# Binder variants against a Bacteroidaceae helix-turn-helix regulator

The target is a helix-turn-helix transcriptional regulator from Bacteroidaceae.

Target sequence: MDIGNAIKLLRKRKDISQKELSNLCGISANALCSIESGGTFPSKSTIAKICNALKIPESYLLLFSISEEDIPENKRILYKTLCESIKEDLIQNL

Starting minibinder: SNEIEKLVKMYGAKSKTAFILDILEEVALHSVKKGNLKILEIFKKLVDKFGDDEDLKIAEKLEAQ

Predicted starting complex, target first:
Amino acid sequence: MDIGNAIKLLRKRKDISQKELSNLCGISANALCSIESGGTFPSKSTIAKICNALKIPESYLLLFSISEEDIPENKRILYKTLCESIKEDLIQNL
Amino acid sequence: SNEIEKLVKMYGAKSKTAFILDILEEVALHSVKKGNLKILEIFKKLVDKFGDDEDLKIAEKLEAQ
């Protein structure tokens, strides 16, 4: 999925509103809404603020941002299965 | 997609493959530190069946945790 949808997924799993997350990040609610909808690609600084507010490692968010099409074809069997298995485990234990 | 290339550049990764491997390794390491060994077992099983020398090095690094 794209990074905006990944942020939305993880925010909702943590039961945090857009208003609460934007406040914790020091960004406007409109800026967060634009990021989650795919209207704006977040800066590295903004990614870090979002992950800190969600109390997750940046690697978690980045993992959920990876799509099957992003994996080189020669690695796709191994890494598609790994990504899917890890994402399922993280969602259950988040 | 174009988004992964932006992330690769943003994080200074050498390639998409390197970026993805780094993410998987970091997630697995964090899980092992929390006592969740399920992800390590999945990684080792799949690397043993499908992995190359680079994948094996990562598996060995994670086992040392």
């Amino acid at each position: 999925m794209d990074i905006g949808n990944a942020i939305k997924l993880l925010r909702k799993r943590k039961d945090i509103s857009q208003k609460e997350l934007s406040n914790l990040c020091g960004i406007s609610a409109n800026a967060l809404c634009s990021i989650e909808s795919g209207g704006t690609f977040p800066s590295k600084s903004t990614i870090a603020k979002i992950c800190n507010a969600l109390k997750i490692p940046e690697s978690y968010l980045l993992l959920f941002s990876i799509s099957e099409e992003d994996i080189p074809e020669n690695k796709r069997i191994l890494y598609k299965t790994l990504c899917e298995s890890i994402k399922e485990d993280l969602i259950q234990n988040l | 997609s174009n988004e992964i290339e932006k992330l690769v550049k943003m994080y200074g990764a050498k390639s998409k493959t390197a970026f993805i491997l780094d993410i998987l390794e970091e997630v697995a390491l964090h899980s092992v530190k929390k006592g969740n060994l399920k992800i390590l077992e999945i990684f080792k099983k799949l690397v043993d069946k499908f992995g190359d020398d680079e994948d094996l090095k990562i598996a060995e690094k994670l086992e040392a945790q």

All structures and binding changes here are computed by a model, not measured.

## Variant 1

Q: Binder S1 hydrogen-bonds through its backbone to target D70, and binder I20 lies against target I66, D70 and I71. What do S1→R and I20→M do?

A: Predicted binding is reduced, so the start remains the running best. R1 only grazes target G38, while M20 keeps I66 and I71. Both positions lose target D70, which may explain the decline.

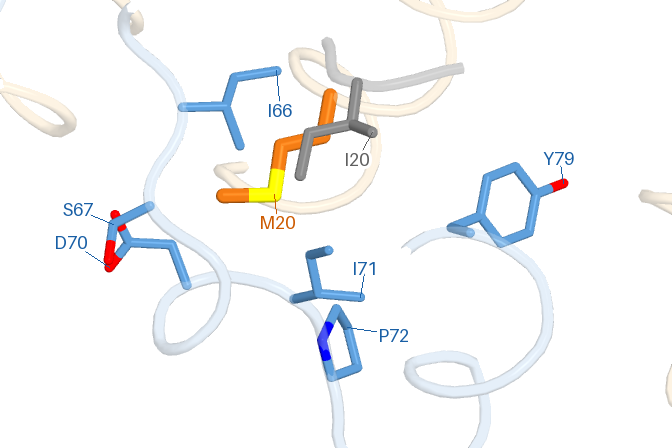
I20→M near target I66, D70 and I71, with the old side chain gray, the new one orange and target residues blue. Each close-up shows one of several predicted models, with close polar atoms joined by dashes; the description keeps to bonds found in a majority of the models.

## Variant 2

Q: Binder L7 touches target F41 and L62, and binder L24 meets target Y79, L82 and C83. How do L7→F and L24→M fare?

A: Predicted binding is essentially unchanged, and neither is kept. F7 adds target I3 and S65, and M24 trades C83 for I71 and L78. Contacts lost along binder helix 3 may offset these gains.

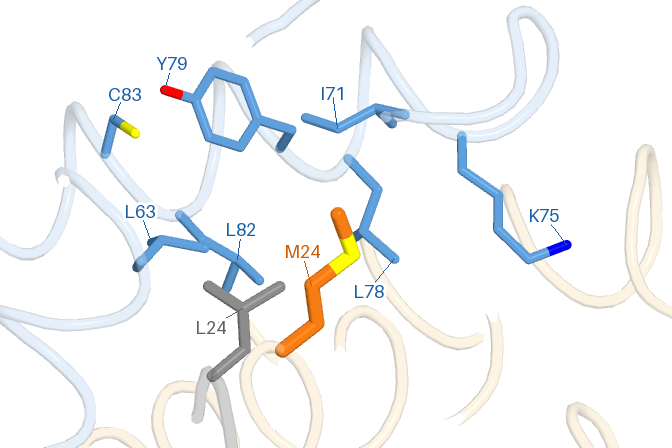
L24→M among target I71, L78, Y79, L82 and C83.

## Variant 3

Q: Binder L21 rests on target Y79, and the binder's loop residue G51 grazes target L78. What follows from L21→V and G51→I?

A: The variant ranks about the same and is set aside. Neither new residue holds a steady target contact, suggesting that the original contacts contribute little.

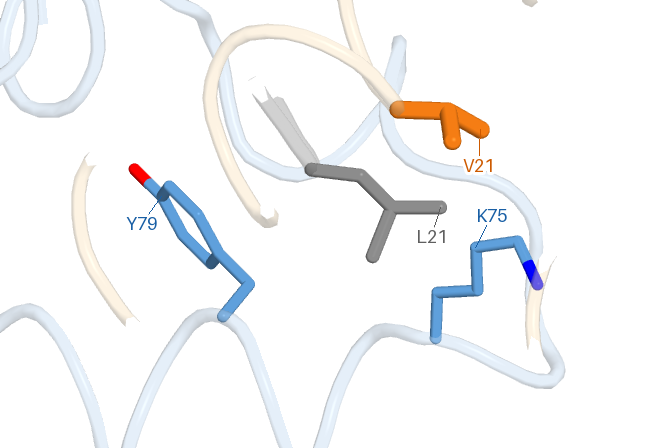
L21→V beside target K75 and Y79.

## Variant 4

Q: In binder helix 2, S31 scarcely reaches target Y60 and L90; in helix 3, F50 touches target I77. What about S31→E and F50→Y?

A: Predicted binding is improved, making this the running best. E31 lies against target Y60 and L90 and hydrogen-bonds to Y60, while Y50 adds target L78. Glutamate's greater reach plausibly helps, though either replacement could be responsible.

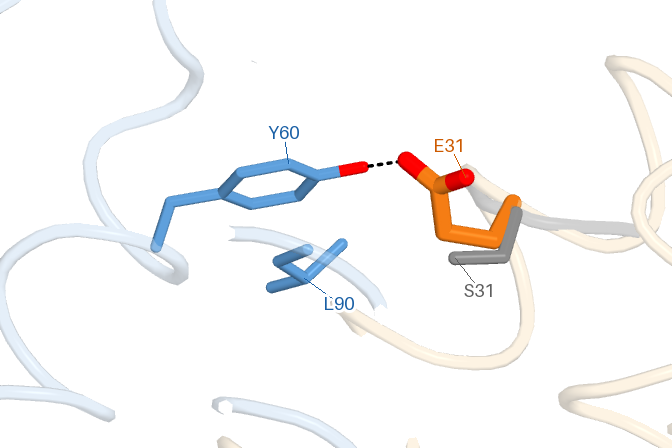
S31→E beside target Y60 and L90.

## Variant 5

Q: Binder Y11 touches target K44 and L62 and hydrogen-bonds to E58; binder L46 meets target T81 and L82. What happens with Y11→N and L46→T?

A: The pair is expected to enhance affinity and is carried forward. N11 only brushes target K44, and T46 keeps leucine's partners, so local contacts do not explain the gain. Binder E3, I4 and L7 now meet target M1, which may contribute.

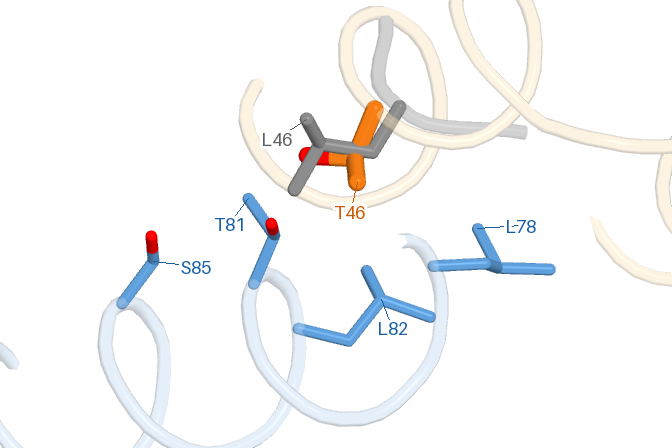
L46→T near target L78, T81 and L82.

## Variant 6

Q: Binder N11 brushes target K44, while binder A59 has no stable target contact. What do N11→Y and A59→Y change?

A: Predicted affinity is similar, and variant 5 remains the running best. Y11 regains target K44, L62 and the E58 hydrogen bond, while Y59 finds no steady partner. The restored contacts appear to be worth little.

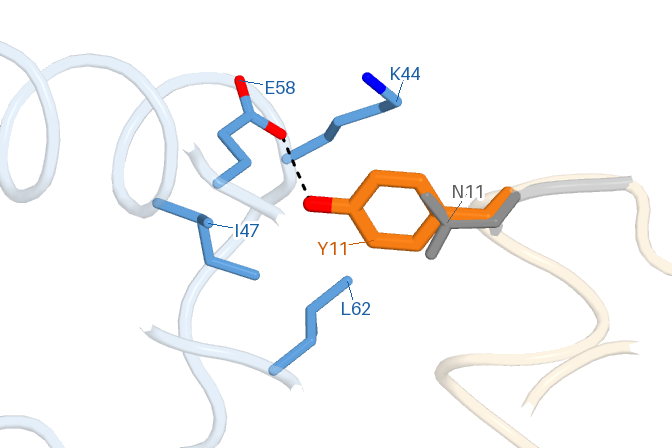
N11→Y near target K44, E58 and L62.

## Variant 7

Q: In binder helix 1, L7 touches target M1, F41 and L62, and N11 brushes target K44. How do L7→M and N11→F compare?

A: They rank about level with the running best and are dropped. M7 adds target I3 and I47, and F11 meets target K44 and L62. This patch seems to accept extra hydrophobic contact without rewarding it.

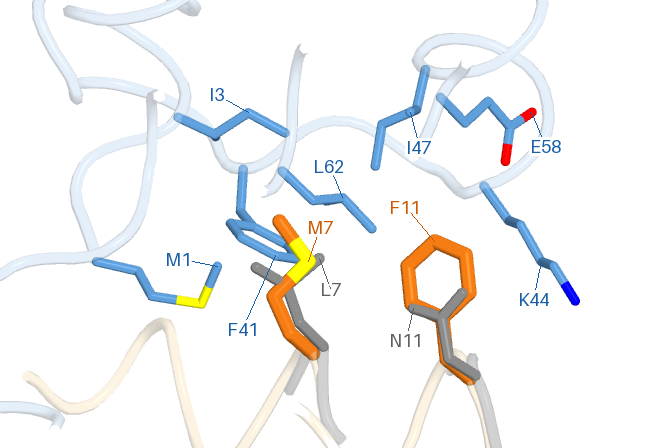
L7→M and N11→F among target I3, F41, K44, I47 and L62.

## Variant 8

Q: In binder helix 4, D55 forms a salt bridge with target K75 and touches L78; binder N11 brushes target K44. What comes of N11→Y and D55→I?

A: Predicted affinity is higher, and both enter the running best. I55 settles against target Y79 and L82, and Y11 recovers its earlier contacts. Since Y11 brings no evident gain in variant 6, a nonpolar residue meeting this hydrophobic patch is the likelier explanation, though I55 is not tested alone.

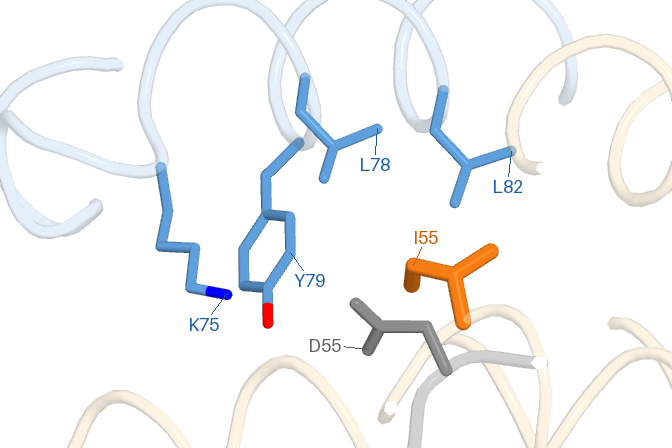
D55→I among target K75, L78, Y79 and L82.

## Variant 9

Q: In binder helix 2, F19 contacts target M1 and L62, and H30 contacts target P57 and Y60. What do F19→V and H30→I do?

A: Predicted binding is unchanged, so neither is adopted. V19 has no steady partner, while I30 keeps both of histidine's. Neither ring seems essential.

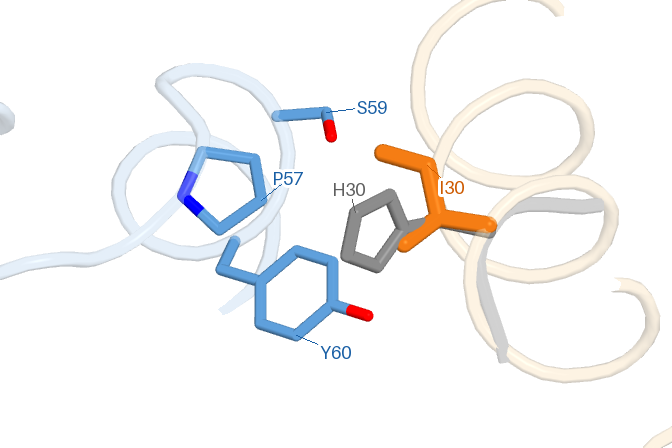
H30→I beside target P57, S59 and Y60.

## Variant 10

Q: Binder V27 sits against target S59, Y60 and L63; binder E31 hydrogen-bonds to target Y60 and touches L90. How do V27→W and E31→A fare?

A: The variant ranks far worse and is discarded. W27 loses target L63 and reaches I86 and L90, while A31 loses the hydrogen bond and barely reaches Y60. Crowding by tryptophan, the loss of glutamate, or both could be responsible.

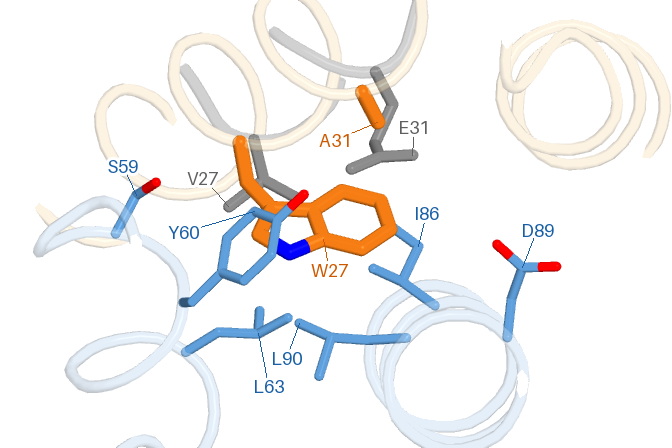
V27→W and E31→A among target Y60, L63, I86 and L90.

## Variant 11

Q: Binder L7 meets target M1, F41 and L62, and binder I39 meets target I86 and D89. What about L7→F and I39→M?

A: Predicted affinity holds steady, and the running best stands. F7 adds target I3, while M39 keeps only I86. Position 7 again appears tolerant of a larger hydrophobic side chain.

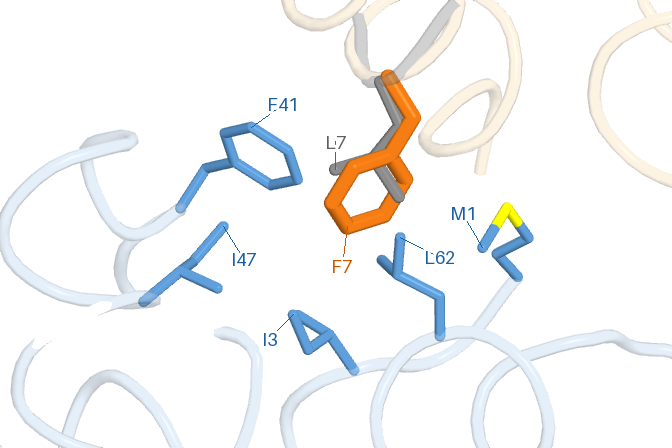
L7→F among target M1, I3, F41 and L62.

## Variant 12

Q: Binder F19 touches target M1 and L62, and binder V27 touches target S59, Y60 and L63. What follows from F19→S and V27→M?

A: The pair is expected to reduce affinity and is not kept. S19 loses its contacts, and M27 trades target S59 for I86 and L90. As in variant 10, a larger residue at 27 may fit poorly, but polar serine at 19 could also cost something.

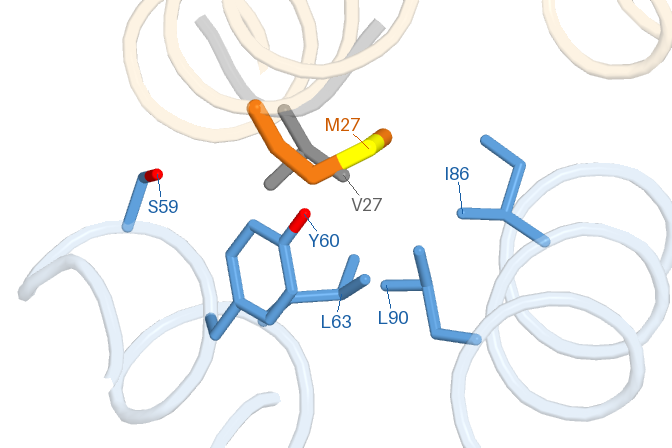
V27→M among target S59, Y60, L63, I86 and L90.

## Variant 13

Q: In binder helix 3, I39 contacts target I86 and D89, and I42 contacts target S85 and I86. What happens with I39→W and I42→N?

A: Predicted affinity is lower, and both are dropped. W39 touches target L82 and I86 and hydrogen-bonds to the L82 backbone, but N42 only skims T81 and L82. The new bond may not compensate for tryptophan's bulk or the lost nonpolar packing at 42.

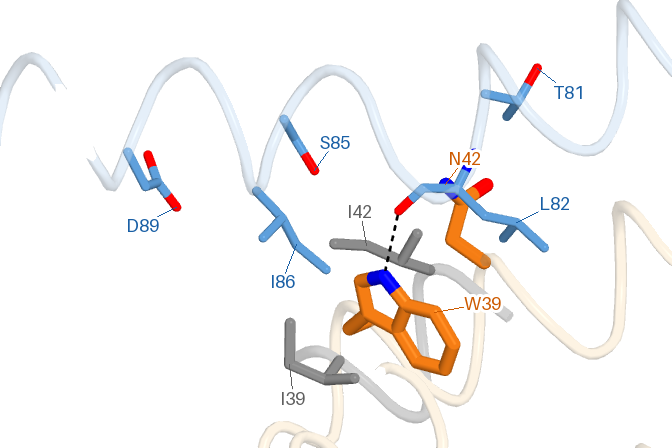
I39→W and I42→N near target L82, S85, I86 and D89.

## Variant 14

Q: Binder F19 rests on target M1 and L62, while binder E26 grazes target S59. How do F19→L and E26→H compare?

A: The ranking hardly moves, and the running best stays. L19 just reaches target M1, and H26 still only grazes S59. Both positions look peripheral.

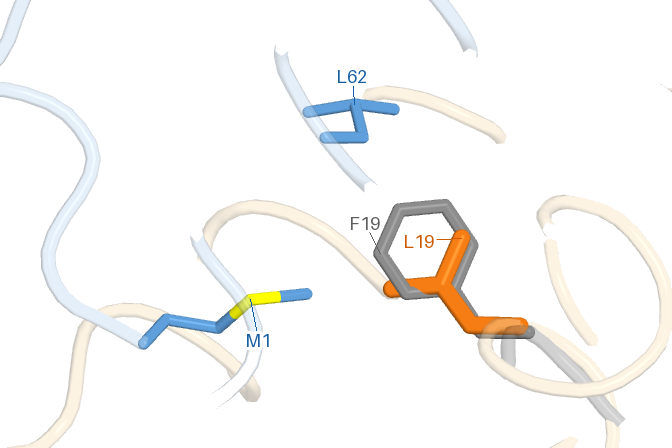
F19→L beside target M1 and L62.

## Variant 15

Q: Binder L7 lies against target M1, F41 and L62, and binder I55 against target Y79 and L82. What do L7→D and I55→Y do?

A: Predicted binding is sharply reduced, and neither is kept. D7 loses target L62, Y55 adds L78, and binder E3 loses its hydrogen bond to the target I3 backbone. Placing a charge in a hydrophobic patch is a likely cost, though tyrosine's bulk may contribute.

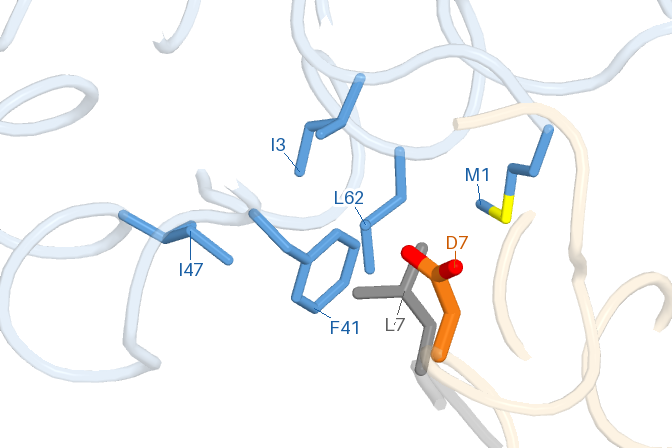
L7→D among target M1, F41 and L62.

## Variant 16

Q: Binder I4 touches target M1 and D70, and binder E54 skims target Y79. What comes of I4→L and E54→D?

A: The variant ranks about the same and is not adopted. L4 keeps the same partners, and D54 forms a salt bridge with target K75. Competition from water may limit that bridge's value.

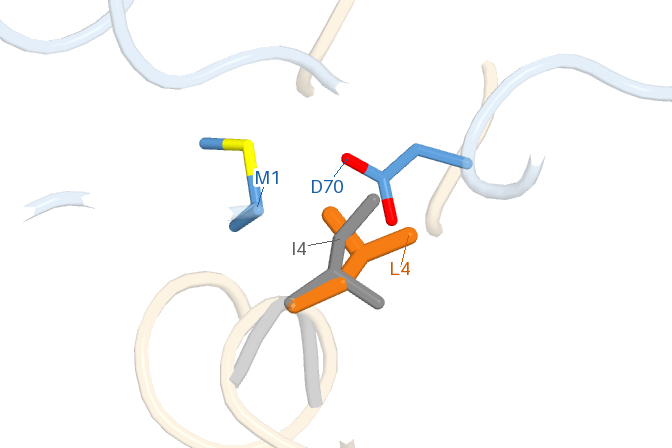
I4→L beside target M1 and D70.

## Variant 17

Q: Binder E3 touches target M1 and F41, hydrogen-bonds to the I3 backbone and sits near like-charged D2; binder F19 meets target M1 and L62. What about E3→K and F19→V?

A: Predicted binding is unchanged, so neither is carried forward. K3 keeps only target F41, and V19 makes no lasting contact. Relief of charge repulsion may balance the lost hydrogen bond and packing.

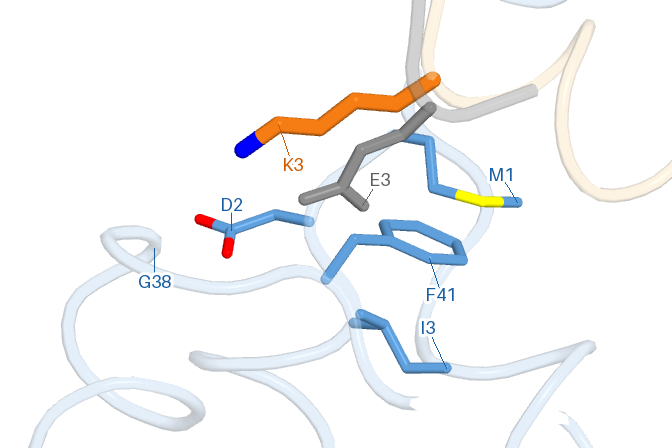
E3→K near target M1, D2, I3 and F41.

## What the predictions favor

The overall best is variant 8, which ranks far better than the start and has a confidently predicted interface. It carries S31→E, L46→T, F50→Y and D55→I, with Y11 restored.

Final sequence: SNEIEKLVKMYGAKSKTAFILDILEEVALHEVKKGNLKILEIFKKTVDKYGDDEILKIAEKLEAQ

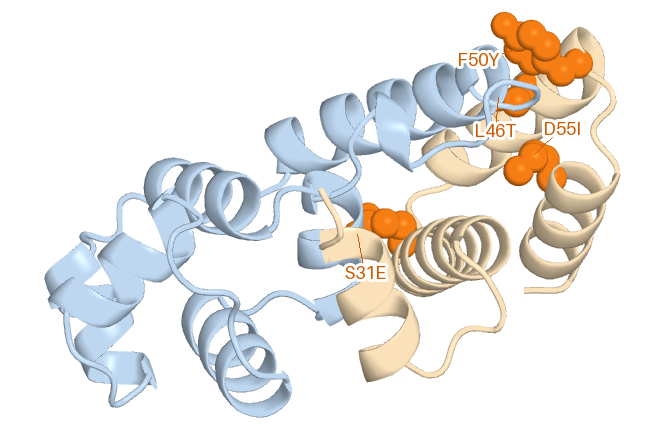
The final complex, with the target pale blue, the binder pale orange and side chains that differ from the start as orange spheres.

The predictions favor a largely hydrophobic binder face, though paired replacements make each preference an inference. Binder position 7 suits leucine, methionine or phenylalanine against target F41 and L62. In binder helix 2, I20, I23 and L24 cover target L62, L63, I66, I71 and L82, compact valine suits position 27, and glutamate at 31 reaches target Y60. Isoleucines at binder positions 39, 42 and 55 suit the target helix bearing Y79, L82 and I86, with binder T46 and Y50 beside target L78.

Binder positions 11 and 30 appear permissive, as does 19 among nonpolar residues. The predictions disfavor variants with a negative charge at 7, bulky residues at 27, tryptophan at 39 paired with asparagine at 42, or target D70 contact lost at both 1 and 20. Extra contacts alone do not reliably raise predicted affinity.